Client: The target is a DUF985 domain-containing protein from Collimonas: MYTPARLIQHLSAYLEELEQLIAAGAGGLPAEALNIKHYLETLHALPAQQRLTAAHIRHGLALETHPEGGFYREFIRNQAYTVIFYLLPEQAISSWHSLQDTEERFKLISGDSLVIPKITADGIWKSAEAVTDDNDVVIEKNAAGFGDWFGAYPSGEYGLVTCECRGPFEFAKFKIAGQEDVGAFRRHNLEHAQLIDRLTPKNC

The starting binder is a nanobody: EVQLVESGGGLVQPGRSLTLSCAASGFKSGLGVVGWYRQAPGKQRELVAAIASGRIFYADSVKGRFTISRDNAKNSIYLQMNSLRPEDTALYYCAAKEYGSNEIYWGQGTQVTVSS

Predicted starting complex, target first:
């Protein structure tokens, strides 16, 4: 989970995908491929048992900061899908949000699991699945509107995932839960109130 | 009523930098999603960059050159534009959504012209 070998495997597969997109003129970015290639060279030079830290990954992948915590970088974008690296260190969260007409897949590539709680569009608790080596978590597309509400938090020290959106991520297709939404989440799901509050936007 | 007021536009030579600022006021629930759009003459308005719940988006044409940021204490949204090119010439708009809302609020726009 924390060793270079597993991250090398995932990054190598993504580099191949990105290089194929670049060669086809299909939305690949040479700068992103070079960034991944450089980090792969660094990872290959490490001892096999090196424990990777969130800071090492953040700097190696040149991940950008977010005001709520966490780090990310989009490295694939075309007309069909987008992919980002998404790193959540301990105590960082992704607040309750929803996507319109978009499927999102979370795949674990390093560190601890991320837990992805889901609440239905009507405010009813659905699940809290962990992203694991053997299990991607998928937020299903709702072609008629906004889908499940979901958030994220790491189960341990940090989790590094890829997030793939099909249709590509768009600002217009995104909303974050407000006070009325969270109020309904709490009223309908009293047994999950602490987790609901943990993932509530601080300024809402 | 939410108000977004842009500043920092102007005429600059290719290769130079500008920082755009957007001052936000009048919101009740805070701004959950913020972004910058631009519209060049004869073209459709396009999203340049956005910050949305653990994600920042950049259009391919500006990736590596532009940086979006926000300062919640000042209720301000910024766009740092480096290595400007003539094709970056456009009217730049600040945009935002409040938490729990799908309504997009727009600023008046600030003109950026990149020309010799």
């Amino acid at each position: 989970m924390y060793t270079p070998a597993r991250l090398i495997q995932h990054l190598s597969a993504y580099l191949e995908e990105l290089e194929q997109l670049i060669a086809a003129g299909a939305g690949g970015l040479p700068a992103e491929a070079l960034n991944i290639k450089h980090y792969l060279e660094t990872l290959h030079a490490l001892p096999a048992q090196q424990r990777l830290t969130a800071a090492h990954i953040r700097h190696g992948l040149a991940l950008e900061t977010h005001p709520e915590g966490g780090f990310y970088r989009e490295f694939i974008r075309n007309q069909a899908y987008t992919v980002i690296f998404y790193l959540l260190p301990e105590q960082a969260i992704s607040s309750w949000h929803s996507l319109q007409d978009t499927e999102e897949r979370f795949k674990l590539i390093s560190g601890d699991s991320l837990v992805i709680p889901k609440i239905t569009a009507d405010g009813i608790w659905k699940s809290a699945e962990a992203v694991t080596d053997d299990n991607d978590v998928v937020i299903e597309k709702n072609a008629a509107g906004f889908g499940d509400w979901f958030g994220a938090y790491p189960s341990g020290e940090y989790g590094l995932v890829t997030c793939e959106c099909r249709g590509p991520f768009e600002f217009a297709k995104f909303k974050i839960a407000g006070q009325e939404d969270v109020g309904a989440f709490r009223r309908h799901n009293l047994e999950h109130a602490q987790l609901i509050d943990r993932l509530t936007p601080k300024n809402c | 009523e939410v108000q977004l007021v842009e500043s920092g536009g102007g005429l600059v030579q290719p290769g130079r930098s500008l920082t755009l600022s957007c001052a936000a006021s009048g919101f009740k629930s805070g701004l959950g999603v913020v972004g910058w759009y631009r519209q060049a003459p004869g073209k459709q308005r396009e999203l340049v960059a956005a910050i949305a719940s653990g994600r920042i988006f950049y259009a391919d044409s500006v990736k590596g050159r532009f940086t979006i940021s926000r300062d919640n204490a000042k209720n301000s949204i910024y766009l740092q534009m480096n290595s400007l090119r003539p094709e970056d010439t456009a009217l730049y708009y600040c945009a935002a959504k409040e938490y729990g809302s799908n309504e997009i609020y727009w600023g008046q726009g600030t003109q950026v012209t990149v020309s010799s």

Consultant: All structures and outcomes here are computed predictions, not measurements.

Client: Numbering sequentially along each chain, binder Ser53 in CDR2 rests against target His97, Phe174 and Ile176. If we mutate Ser53 to Gly, should we expect improvement?

Consultant: No, expect no meaningful change. Glycine only grazes target His66, Glu68, Phe174 and Ile176, so the serine's packing seems to add little. The starting design remains the template, meaning the best design so far.

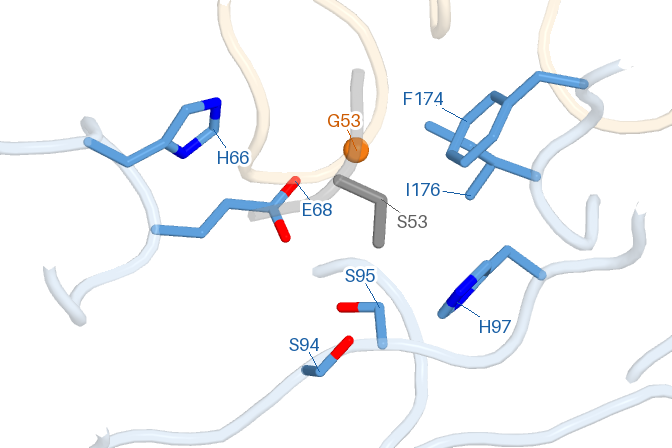
Binder Ser53 (gray) to Gly (orange), with target residues including His97, Phe174 and Ile176 in blue. The close-ups each come from a single predicted structure, whose polar contacts are dashed; the description keeps to bonds found in a majority of the models.

Client: Binder Tyr58 in CDR2 lies against target Glu64. How does Tyr58 to Asn affect recognition?

Consultant: Predicted recognition is essentially the same, so the template stands. Asparagine hardly reaches Glu64, suggesting that this contact is dispensable.

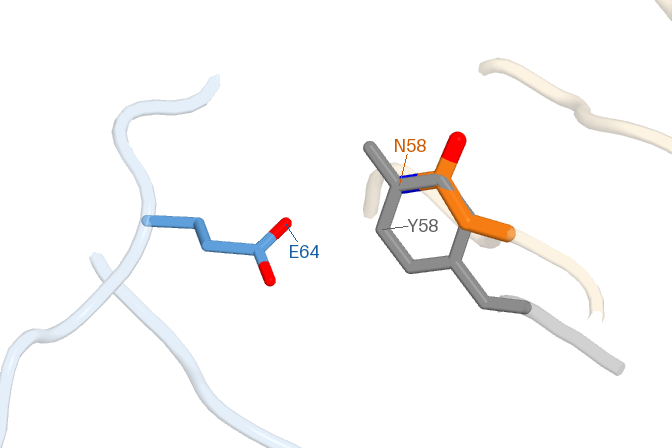
Binder Tyr58 to Asn, beside target Glu64.

Client: Binder Ile56 in CDR2 contacts target His66 and Tyr72, with a backbone hydrogen bond to the latter. My colleague expects Ile56 to Ala to bind more poorly. Is that so?

Consultant: Yes, the predictions agree. Alanine still touches Tyr72, but the hydrogen bond and His66 contact disappear, and binder Ser53 leaves target Ile176. A methyl group is probably too small to seat this stretch of CDR2.

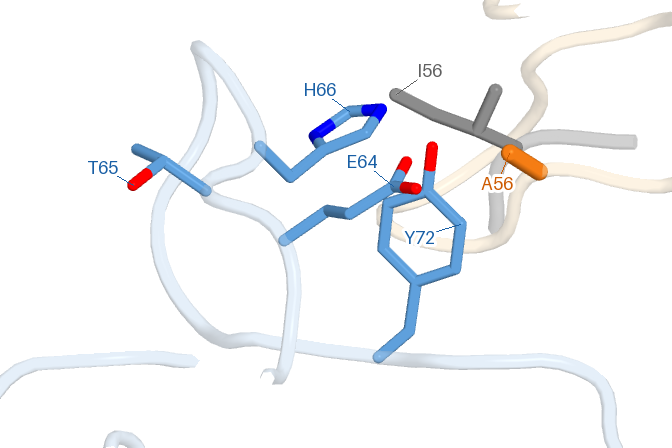
Binder Ile56 to Ala, near target His66 and Tyr72.

Client: In CDR3, binder Lys97 leans on target Phe171 and hydrogen-bonds to the backbone of Phe171, Ala172 and Phe174. Does Lys97 to Met weaken the interaction?

Consultant: Yes, the predicted interaction is far weaker, and the binder has no reliable placement. Methionine has a similar shape but lacks the ammonium group, which probably anchors the loop by donating hydrogen bonds to backbone carbonyls.

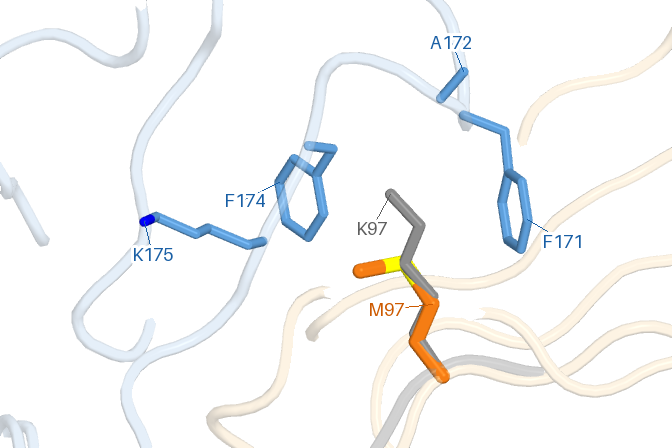
Binder Lys97 to Met, overlaid on the template's pose by target Phe171, Ala172 and Phe174.

Client: Binder Ser53 still sits against target His97, Phe174 and Ile176. Should we expect Ser53 to Trp to help?

Consultant: No, expect little change, so serine stays. Tryptophan keeps those partners and adds target Glu68, Ser94 and Ser95, but the pose shifts. Among other changes, binder Tyr37 gains a hydrogen bond to target Glu170, while binder Val33 loses target Ile176. The gains and losses may cancel.

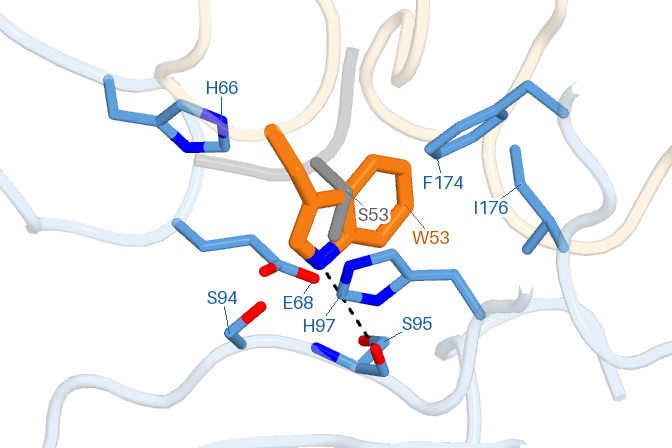
Binder Ser53 to Trp, among target Glu68, Ser94, His97 and Phe174.

Client: Binder Ser29 in CDR1 just brushes target Asn203 and Cys204. What does Ser29 to Gly do to recognition?

Consultant: Modelled recognition looks about the same, and the template is unchanged. Glycine makes no consistent target contact, and there was probably little to lose.

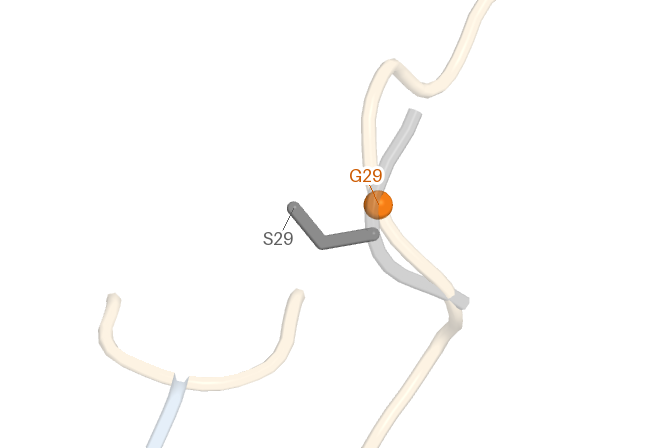
Binder Ser29 to Gly, with no target residue close enough to draw.

Client: Given binder Lys97's bonds to the target backbone, my colleague expects Lys97 to Leu to bind more poorly. Do you agree?

Consultant: Yes, predicted binding is far poorer, with no dependable pose. Leucine, like methionine, offers hydrophobic surface but no side-chain hydrogen bonds, which again points to the lysine's charged tip.

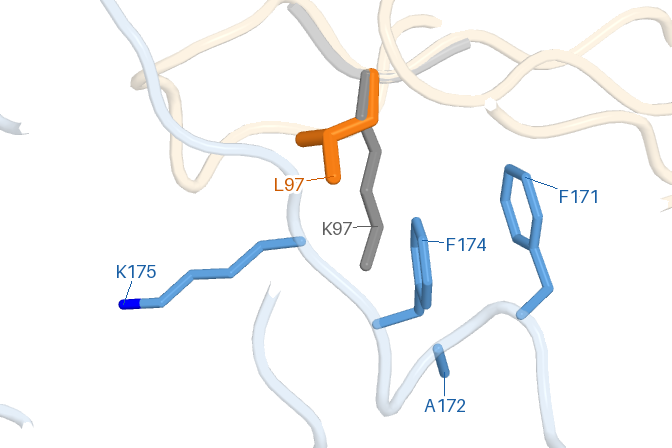
Binder Lys97 to Leu, overlaid on the template's pose by target Phe171, Ala172 and Phe174.

Client: Binder Gly100 in CDR3 hydrogen-bonds to target Ile176, backbone to backbone. Does Gly100 to Arg weaken the interaction?

Consultant: Yes, the predicted loss is large. The pose is too uncertain to assign contacts, but such close backbone pairing may leave no room for a long side chain.

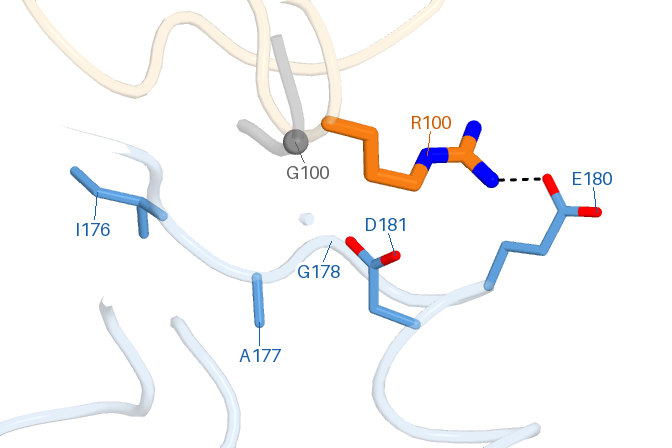
Binder Gly100 to Arg, near target Ile176, Gly178 and Asp181.

Client: At that same backbone contact with target Ile176, would binder Gly100 to Ile bring improvement?

Consultant: No, expect a steep decline, again without a trustworthy pose. Since charged and hydrophobic replacements both fare badly, the loop probably depends on glycine's small size or its freedom to adopt unusual backbone angles.

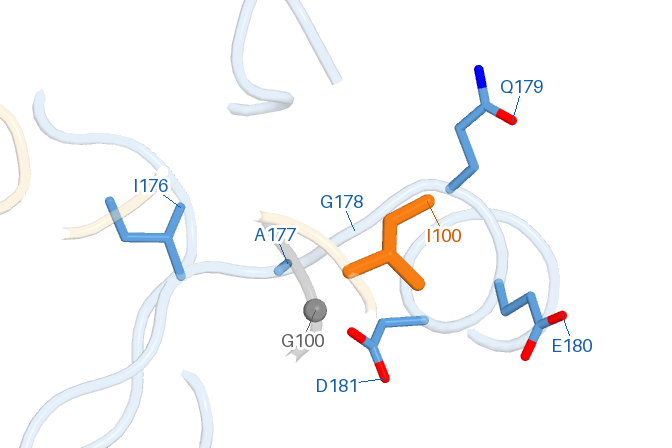
Binder Gly100 to Ile, overlaid on the template's pose by target Ile176, Ala177 and Gly178.

Client: Binder Gly54 in CDR2 makes a backbone hydrogen bond to target His66. How does Gly54 to Pro affect recognition?

Consultant: Predicted recognition improves, and this step gives a new template. Proline nestles against target Tyr86, His97 and Phe174. Binder Ser53 trades its packing with target Phe174 and Ile176 for a hydrogen bond to Glu68, binder Ile51 leaves target His66, and binder Ala95 meets target Phe171. The proline ring plausibly fills an aromatic hollow while stiffening the loop.

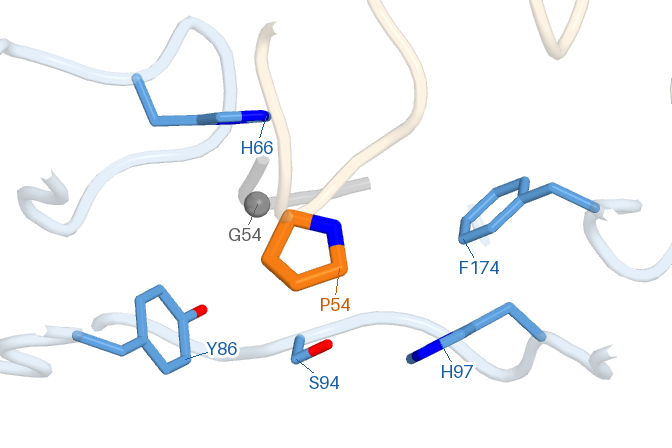
Binder Gly54 to Pro, among target His66, Tyr86, His97 and Phe174.

Client: Binder Ser53 now touches and hydrogen-bonds to target Glu68. Is my colleague justified in expecting poorer binding from Ser53 to Asn?

Consultant: Yes, computed binding is poorer. Asparagine keeps the Glu68 bond and also touches target His66, but binder Val33 loses target Ile176. With proline next door, a larger residue may nudge the binder out of position.

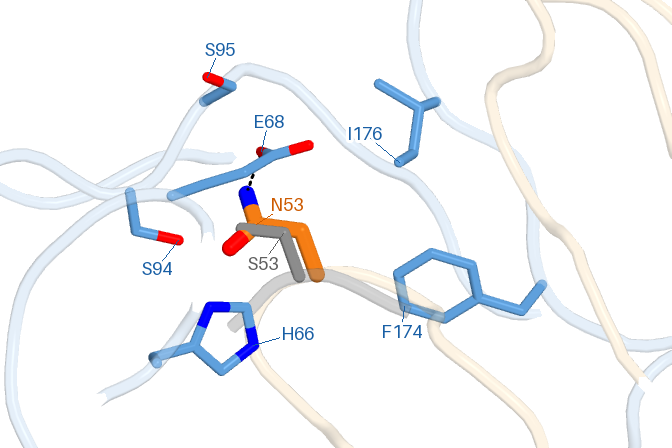
Binder Ser53 to Asn, near target His66 and Glu68.

Client: Binder Val34 in CDR1 scarcely reaches target Phe171. Does Val34 to Trp weaken the interaction?

Consultant: Yes, it weakens the modelled interaction. Tryptophan still only skims Phe171, while binder Leu47 loses that ring and binder Ala52 and Phe57 lose target Phe169. The bulk may distort the nanobody's own packing and, through it, the binding face.

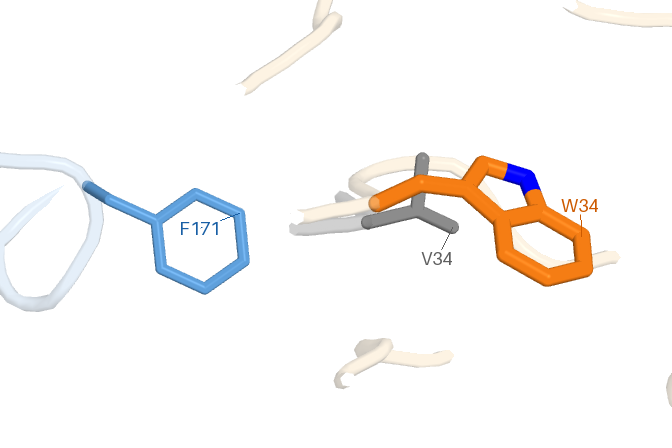
Binder Val34 to Trp, with target Phe171.

Client: With binder Pro54 in place and Ser53 bonded to target Glu68, should we expect Ser53 to Gly to improve this template?

Consultant: Yes, improvement is expected, and the mutation is carried forward. Glycine gives up Glu68 for a backbone hydrogen bond to target His66. Binder Arg55 gains contact with target Phe174, while target Arg77 gains a hydrogen bond with binder Tyr58's backbone and a salt bridge with binder Asp60. Glycine may let the loop settle beside the rigid proline. The same mutation is neutral in the first step, so its value depends on its neighbour.

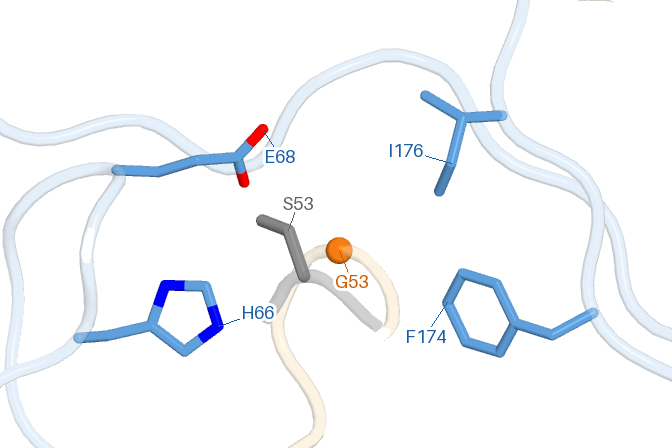
Binder Ser53 to Gly, near target His66, Glu68, Phe174 and Ile176.

Client: Binder Ala96 in CDR3 makes only glancing contact with target Phe171. What is the effect of Ala96 to Tyr on recognition?

Consultant: Predicted recognition suffers. Tyrosine engages Phe171 no better, and binder Ala95 loses its contact with that ring. The large side chain probably displaces its neighbours without adding useful interface.

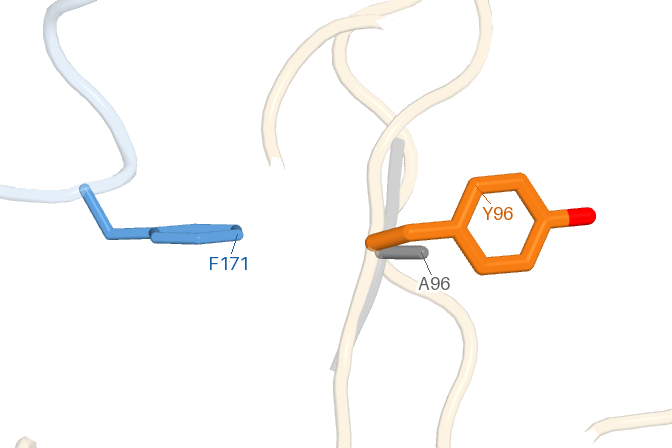
Binder Ala96 to Tyr, with target Phe171.

Client: Binder Ser101 in CDR3 lightly brushes target Lys175. My colleague expects Ser101 to Gly to bind more poorly. What is your opinion?

Consultant: It is predicted to bind more strongly, and becomes the template. Contact with Lys175 stays marginal, while binder Lys97 gains packing against target Ala172 and binder Arg70 loses target Pro67. These contacts hardly explain the gain, though flexibility may help CDR3 settle.

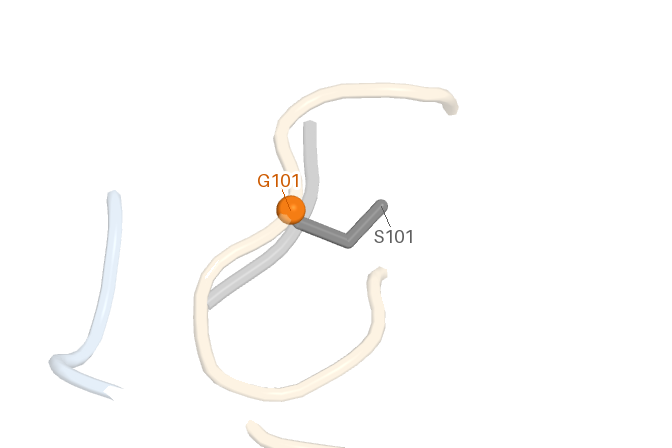
Binder Ser101 to Gly, with no target residue close enough to draw.

Client: Binder Ala95 in CDR3 sits against target Phe171. Does Ala95 to Phe weaken the interaction?

Consultant: Yes, the predicted interaction is much weaker. Phenylalanine still meets Phe171, and CDR2 gains backbone hydrogen bonds to target His66 and Tyr72. However, binder Val33, Tyr37 and Leu47 lose target Ile176, Phe171 and Phe169, respectively. The added ring probably overcrowds the space around Phe171.

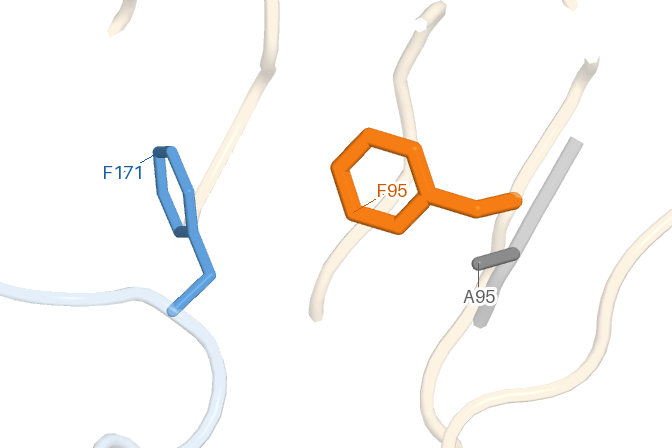
Binder Ala95 to Phe, beside target Phe171.

Client: Which design ranks best overall?

Consultant: The one combining Ser53 to Gly, Gly54 to Pro and Ser101 to Gly. It is predicted to be far better than the start, with a confidently modelled interface.

Its sequence is: EVQLVESGGGLVQPGRSLTLSCAASGFKSGLGVVGWYRQAPGKQRELVAAIAGPRIFYADSVKGRFTISRDNAKNSIYLQMNSLRPEDTALYYCAAKEYGGNEIYWGQGTQVTVSS

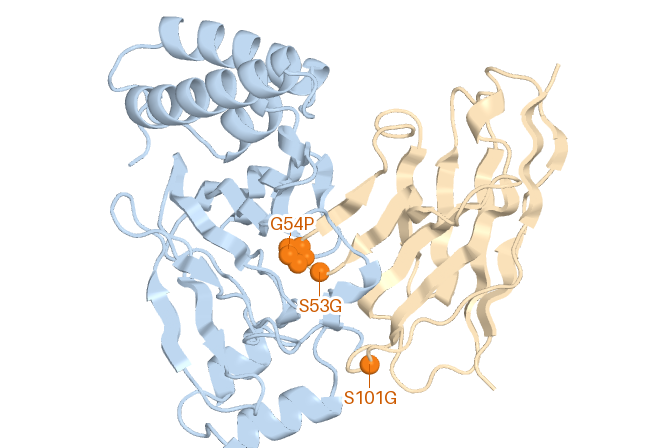
The whole final complex, with the target pale blue, the binder pale orange and side chains that differ from the start as orange spheres.

Client: What does this target want from a binder?

Consultant: The predictions favor a CDR3 that grips the target's backbone between Phe171 and Ile176. That calls for binder Lys97 as a hydrogen-bond donor, glycine at 100 for close approach, and preferably glycine at 101. Target Phe171 is cradled by binder residues including Val33, Tyr37, Leu47, Ile104 and a small Ala95.

In the binder's CDR2, they favor flexible Gly53 paired with Pro54, which lies against target Tyr86 and His97, and a sizeable hydrophobic Ile56 against target His66 and Tyr72. Binder Arg55, Asp60 and Lys63 form modelled salt bridges with target Glu104, Arg77 and Glu74, respectively, though no step tests them. Binder positions 29 and 58 tolerate the mutations tried.

The predictions argue against hydrophobic replacements for binder Lys97, bulky residues at 100, trimming Ile56, asparagine at 53 beside the proline, and large aromatics at 34, 95 or 96.